The starting design was a nanobody set against a helical surface of a ribbon-helix-helix CopG domain-containing protein from Verrucomicrobiota. All structures and binding effects described here were computed, and none has been tested by experiment.

Target sequence: MTEHEQLVQLCVGLGSPQAQAEIMAKQLAKRVDQLAATRGISRVEAMRHLLEVLVKGRMGEGPDGSGAQ

Starting nanobody, numbered sequentially rather than by an antibody scheme: DVQLVESGGGLVQAGGSLRLSCAASGFPISTAIMYWGRQAPGKGREWVSGISADGRETYYASSVKGRFTISRDNAKNTLYLQMNNLKPEDTALYYCATILVTEGPGVTIGQYWGQGTQVTVSS

Predicted starting complex, target first:
Amino acid sequence: MTEHEQLVQLCVGLGSPQAQAEIMAKQLAKRVDQLAATRGISRVEAMRHLLEVLVKGRMGEGPDGSGAQ
Amino acid sequence: DVQLVESGGGLVQAGGSLRLSCAASGFPISTAIMYWGRQAPGKGREWVSGISADGRETYYASSVKGRFTISRDNAKNTLYLQMNNLKPEDTALYYCATILVTEGPGVTIGQYWGQGTQVTVSS
């Protein structure tokens, strides 16, 4: 299973519709690469950080998708 | 193998309290983001509360903020959810979950859920 497919499944498991999950997975992968490069950390570390942010953001959303910080 | 087992659910009157436990095995909870979700009958899954991998940040859905408290005990490898001032709309199957990220040809991401524990709040 590719990283993209894993990220799509993660977003679906957090409540995103399939089409939205595809978009979010691509955006997340780009942000992971940017974070790893900018901060000089491993891609695994960057992914863990951004997935914590994603989970926090998804978990603050109401039924209409509005997020909280 | 990764396993999450919830307990502590039950029937309680509105205004009451319950404490849920989630016993984890197969990984140290101190290394992973942990969270509680719930699913009411006929509804989708709703995220409830989370705790960061290092334990320094906790976060809550607006519907439970101020009433629920997430915590963990790393020595017992157990996650907790203290639920106070319970309301009938809190009635749901409560489950704990984690996302594990490990090294691979990209990264490897695993999602794991427990079977859940039922919480029923009567008026």

CDR3 supplied much of the interface. Its V101, E103 and V107 covered target R43, V44, M47 and R48, while its I99, I109 and Q111 lay against target L7, L10 and L51. From CDR1, CDR2 and the framework, I33, Y35, W47, A53 and Y59 met target E52, V55, K56 and M59. Each step mutated the best design so far, called the template, and was compared with it.

Step 1, T108Y, left the ranking about level, and the template stayed. Threonine and tyrosine both only grazed target Q6, and a new backbone hydrogen bond between binder V107 and that residue brought no evident benefit.

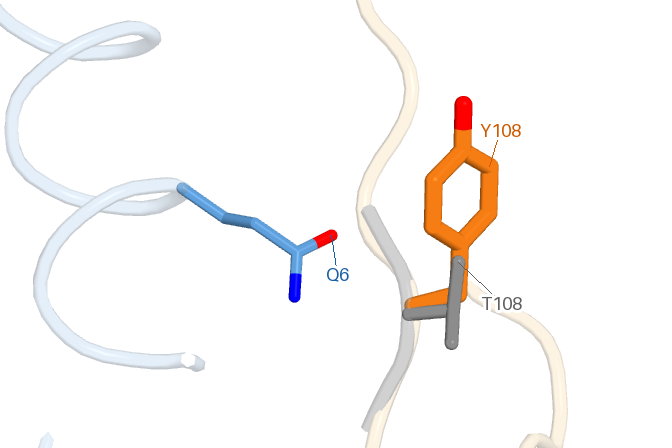
T108Y beside target Q6, with the old side chain gray, the new one orange and target residues blue. Here and below, any dashes link polar atoms that lie close in one sampled model; the discussion ignores those that don't recur across predictions.

Step 2, V101I, made little difference to predicted affinity and was not kept. Valine had packed against target M47 and R48, with a backbone hydrogen bond to R48. The isoleucine variant could not be placed reliably, so its contacts were unknown.

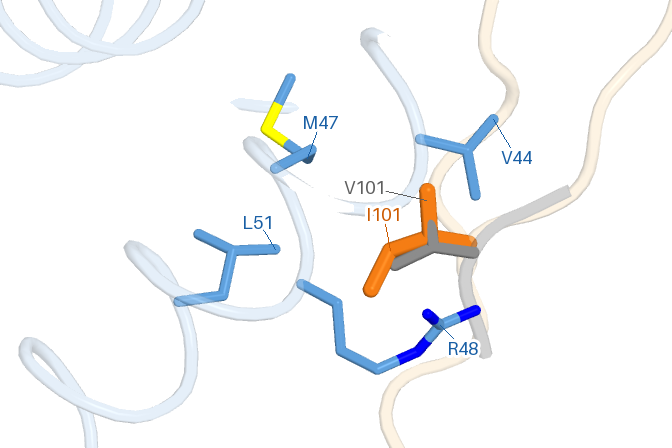
V101I with target V44, M47, R48 and L51.

In step 3, A53R ranked better and became the template. This CDR2 position kept its backbone hydrogen bond to target E52, while arginine added a salt bridge to E52 and packing against target R48 and E52. A long, positive side chain probably suited the acidic site, although binder Y35 lost contact with target M59.

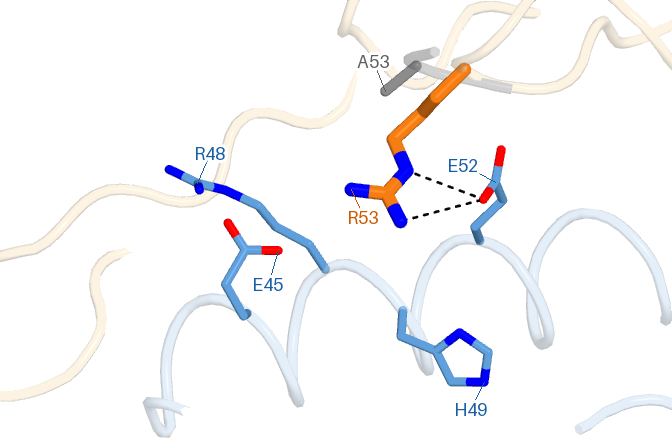
A53R with target E45, R48, H49 and E52.

Step 4, R53K, underperformed in silico, so arginine stayed. No dependable structure showed whether lysine preserved the salt bridge to target E52. Since both residues are positive, arginine's reach or its broad hydrogen-bonding group may have mattered beyond charge.

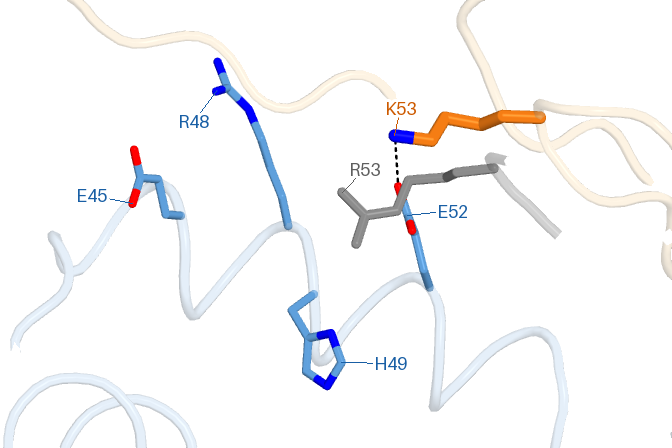
R53K with target E45, R48, H49 and E52.

Step 5, I33N, ranked about the same and was set aside. In CDR1, isoleucine had touched target L51, E52 and V55, whereas asparagine touched only E52. Binder R53 gained a salt bridge to target E45 but lost its packing and backbone bond with E52, and binder E57 came near the like charge of target E52. Gains and losses may have cancelled.

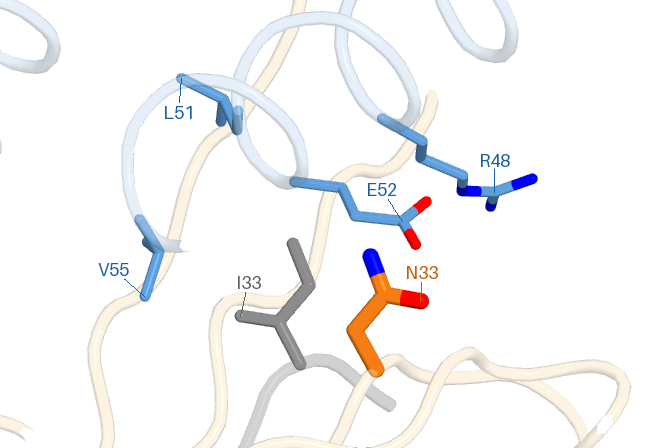
I33N with target R48, L51, E52 and V55.

With G50I+I109Y in step 6, predicted affinity fell, and neither mutation was retained. Binder G50 had made no steady contact, while I109 had rested among target L7, M47 and L51. Either larger residue could have caused crowding, but the modeled placement was too uncertain to tell.

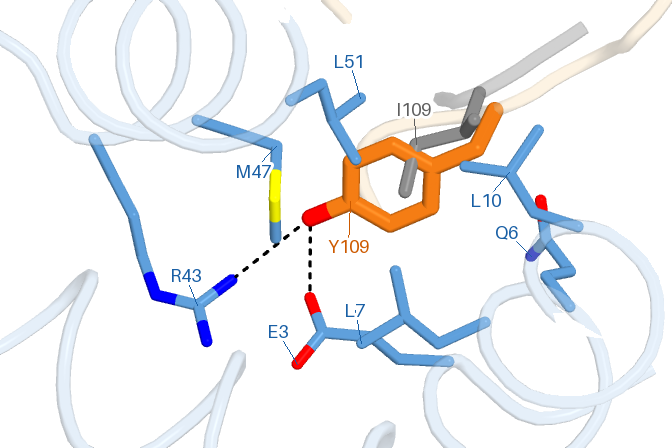
I109Y with nearby target residues, including L7, M47 and L51.

Step 7, V101E+V107L, was inferior by the score and was dropped. At binder position 101, glutamate formed a salt bridge with target R48 and touched L51, but gave up the M47 contact and the backbone bond to R48. Binder L107 still met target V44 and M47 but no longer R43. The salt bridge apparently did not repay these losses, though the two mutations' effects could not be separated.

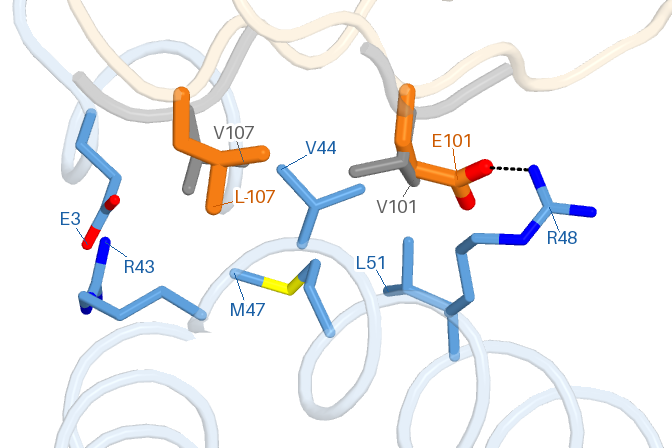
V101E+V107L with target R43, V44, M47, R48 and L51.

Step 8, S52D, roughly tied with the template and did not replace it. The CDR2 serine had only brushed target E52. Aspartate formed a salt bridge with target K56 but also pressed against the negative E52, so repulsion plausibly offset attraction.

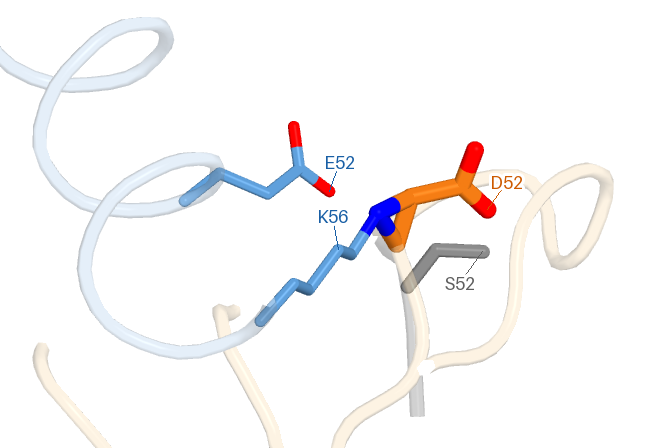
S52D with target E52 and K56.

Step 9, Q111L, outperformed the template in silico and was carried forward. Leucine kept glutamine's contact with target L10 and extended to G13. Binder I99 also reached target L14, while binder V107 lost target V44. A nonpolar side chain likely matched this leucine-rich patch better, with glycine leaving room for a close approach.

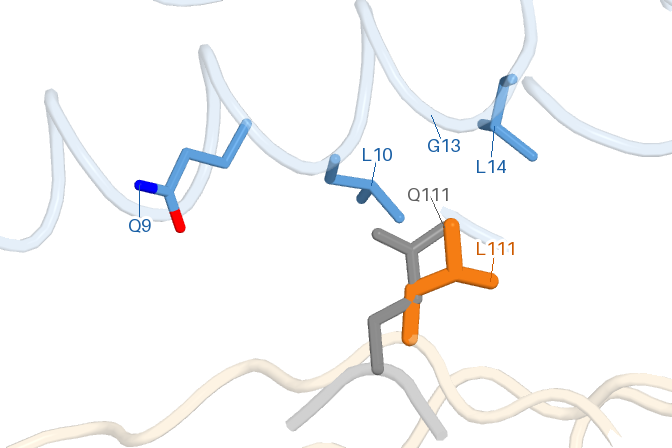
Q111L with target Q9, L10, G13 and L14.

Step 10, V101D, ranked far worse, and valine remained. The variant gave no trustworthy structure to compare with valine's packing against target M47 and R48. A carboxylate is costly to withdraw from water into a partly nonpolar site, an explanation that would also fit the earlier glutamate variant.

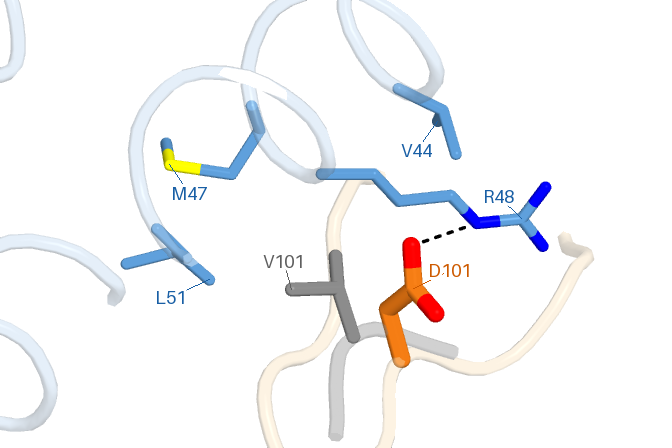
V101D with target V44, M47, R48 and L51.

With I33S in step 11, predicted affinity rose, giving a new template. Serine kept only target E52 of isoleucine's partners, giving up L51 and V55, and binder Y35 exchanged target L14 for V55. Binder R53 lost packing against target E52, and binder E57 lost a salt bridge to target K56. These changes, mostly losses, did not explain the improvement.

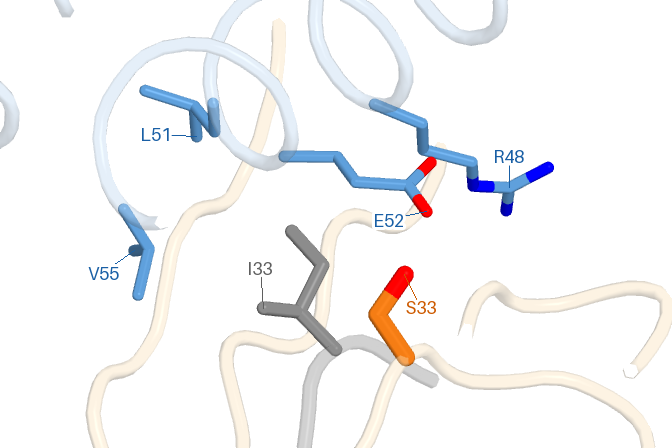
I33S with target R48, L51, E52 and V55.

Step 12, G50A, ranked worse and was discarded. Alanine packed against target M59, which the CDR2 glycine had scarcely reached, but binder Y35 and Y59 both lost that methionine. Even a methyl group seemed enough to displace more useful aromatic contacts.

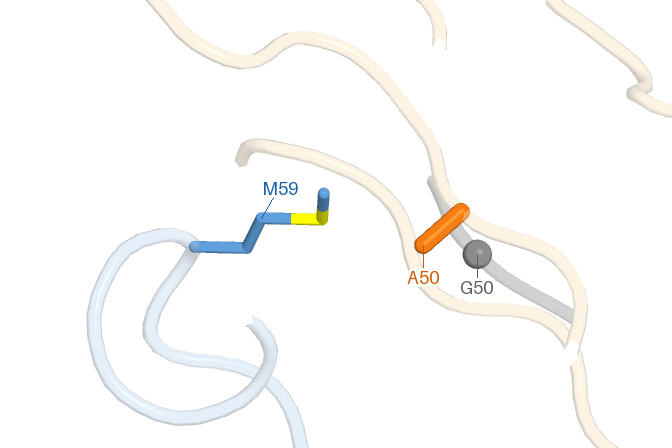
G50A with target M59.

Step 13, E103D, left predicted affinity essentially unchanged, so glutamate stayed. Both acids lay against target V44, suggesting that this CDR3 contact did not depend on the extra methylene.

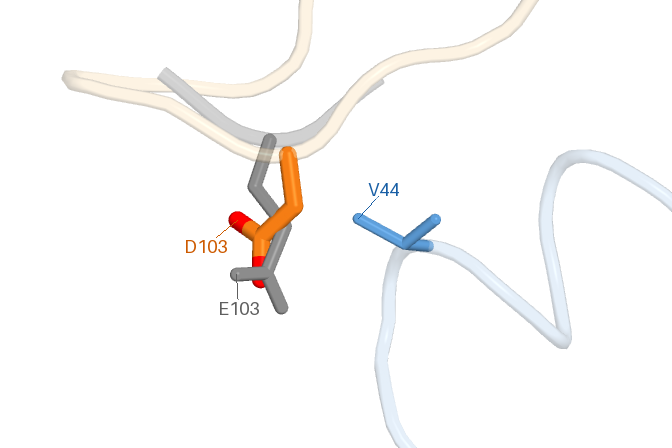
E103D with target V44.

Step 14, G50D, was far inferior by the score and was not adopted. The nanobody shifted on the target, and aspartate only skimmed target K56. Binder W47 lost target L14 and V55, and binder S33 lost target E52, although CDR3 gained contacts with target L51 and V55. Added bulk and charge near target M59 probably disturbed the fit.

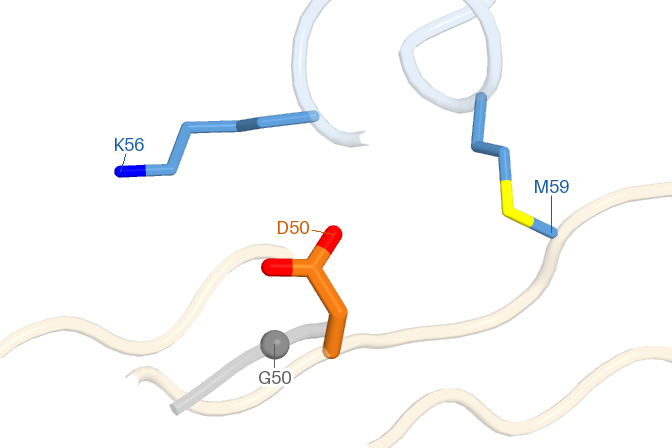
G50D with target K56 and M59.

In step 15, V107I+T108Q was superior by the score, and both mutations entered the template. Binder I107 kept the backbone hydrogen bond to target Q6 and added packing against V44 and M47, which valine had by then lost. Binder Q108, like threonine, hardly met target Q6. The added packing was a plausible cause, but neither mutation was tried alone.

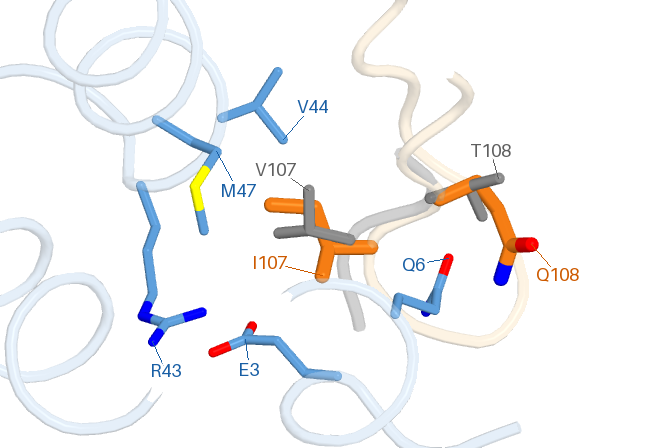
V107I+T108Q with target E3, Q6, R43, V44 and M47.

Step 16, S33Y, lowered predicted affinity, and serine was retained. Tyrosine touched target K56 as well as E52, and binder Y59 gained a hydrogen bond to K56, but binder R53 came off target R48. The large ring may have interfered with the binder's arginine.

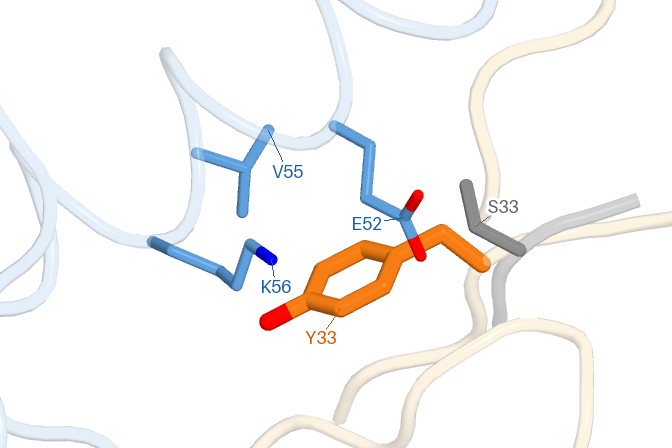
S33Y with target E52, V55 and K56.

Step 17, Y35R, underperformed by a wide margin in silico and was dropped. Arginine kept the CDR1 tyrosine's contact with target V55 but not M59. Binder W47 also lost target V55, although binder I99 gained target L14. A charged group likely made a poor substitute for an aromatic ring on this nonpolar surface.

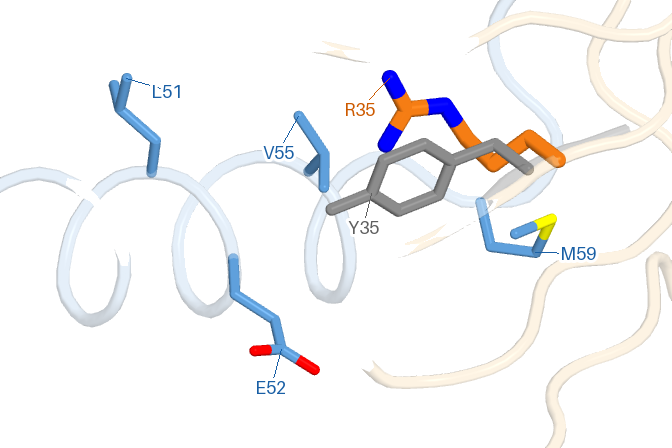
Y35R with target L51, E52, V55 and M59.

Step 18, G50F+L111Y, ranked worse, leaving the template as it was. Binder Y111 covered target L10, G13 and L14 just as leucine had. Binder F50 reached target E52, K56 and M59, but binder Y35 lost M59. That loss echoed G50A and suggested crowding, although a cost from L111Y could not be excluded.

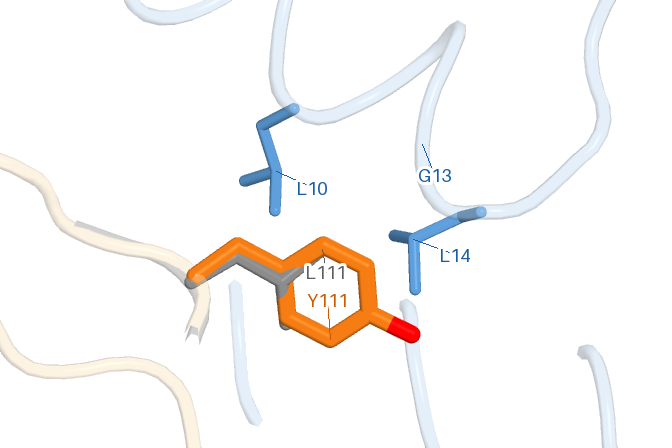
L111Y with target L10, G13 and L14.

The best design overall was the template from step 15, carrying I33S+A53R+V107I+T108Q+Q111L. It ranked far better than the start, and its interface was predicted with moderate confidence.

Final sequence: DVQLVESGGGLVQAGGSLRLSCAASGFPISTASMYWGRQAPGKGREWVSGISRDGRETYYASSVKGRFTISRDNAKNTLYLQMNNLKPEDTALYYCATILVTEGPGIQIGLYWGQGTQVTVSS

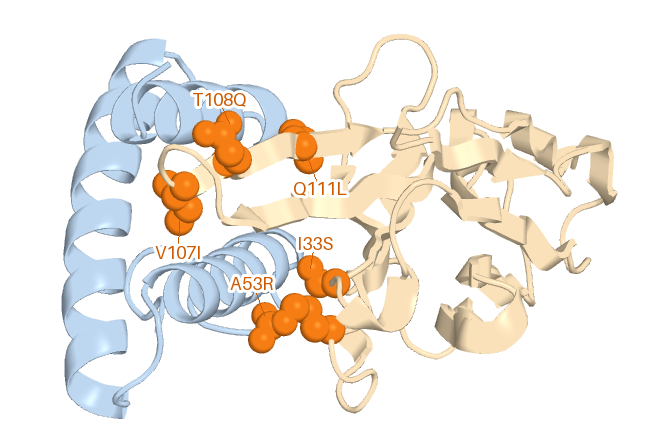
The final complex, with the target pale blue, the binder pale orange and side chains that differ from the start as orange spheres.

Against this target, the predictions favored nonpolar CDR3 side chains: V101 on target M47 and R48, I107 on target V44 and M47, I109 on target L7 and M47, and I99 and L111 around target L10. Backbone hydrogen bonds to target Q6 and R48 accompanied that packing. They also favored aromatic cover of target M59 by binder Y35, W47 and Y59, and arginine at binder position 53, which in the final model formed salt bridges with target E45 and E52.

Small residues ranked best at binder positions 33 and 50, serine and glycine respectively, while positions 52, 103 and 108 were indifferent to the single mutations tried. The predictions disfavored any side chain tried at 50, tyrosine at 33 and lysine at 53. Their steepest penalties came from charge placed beside the target's nonpolar patches, as with arginine at binder position 35 and aspartate at 50 or 101.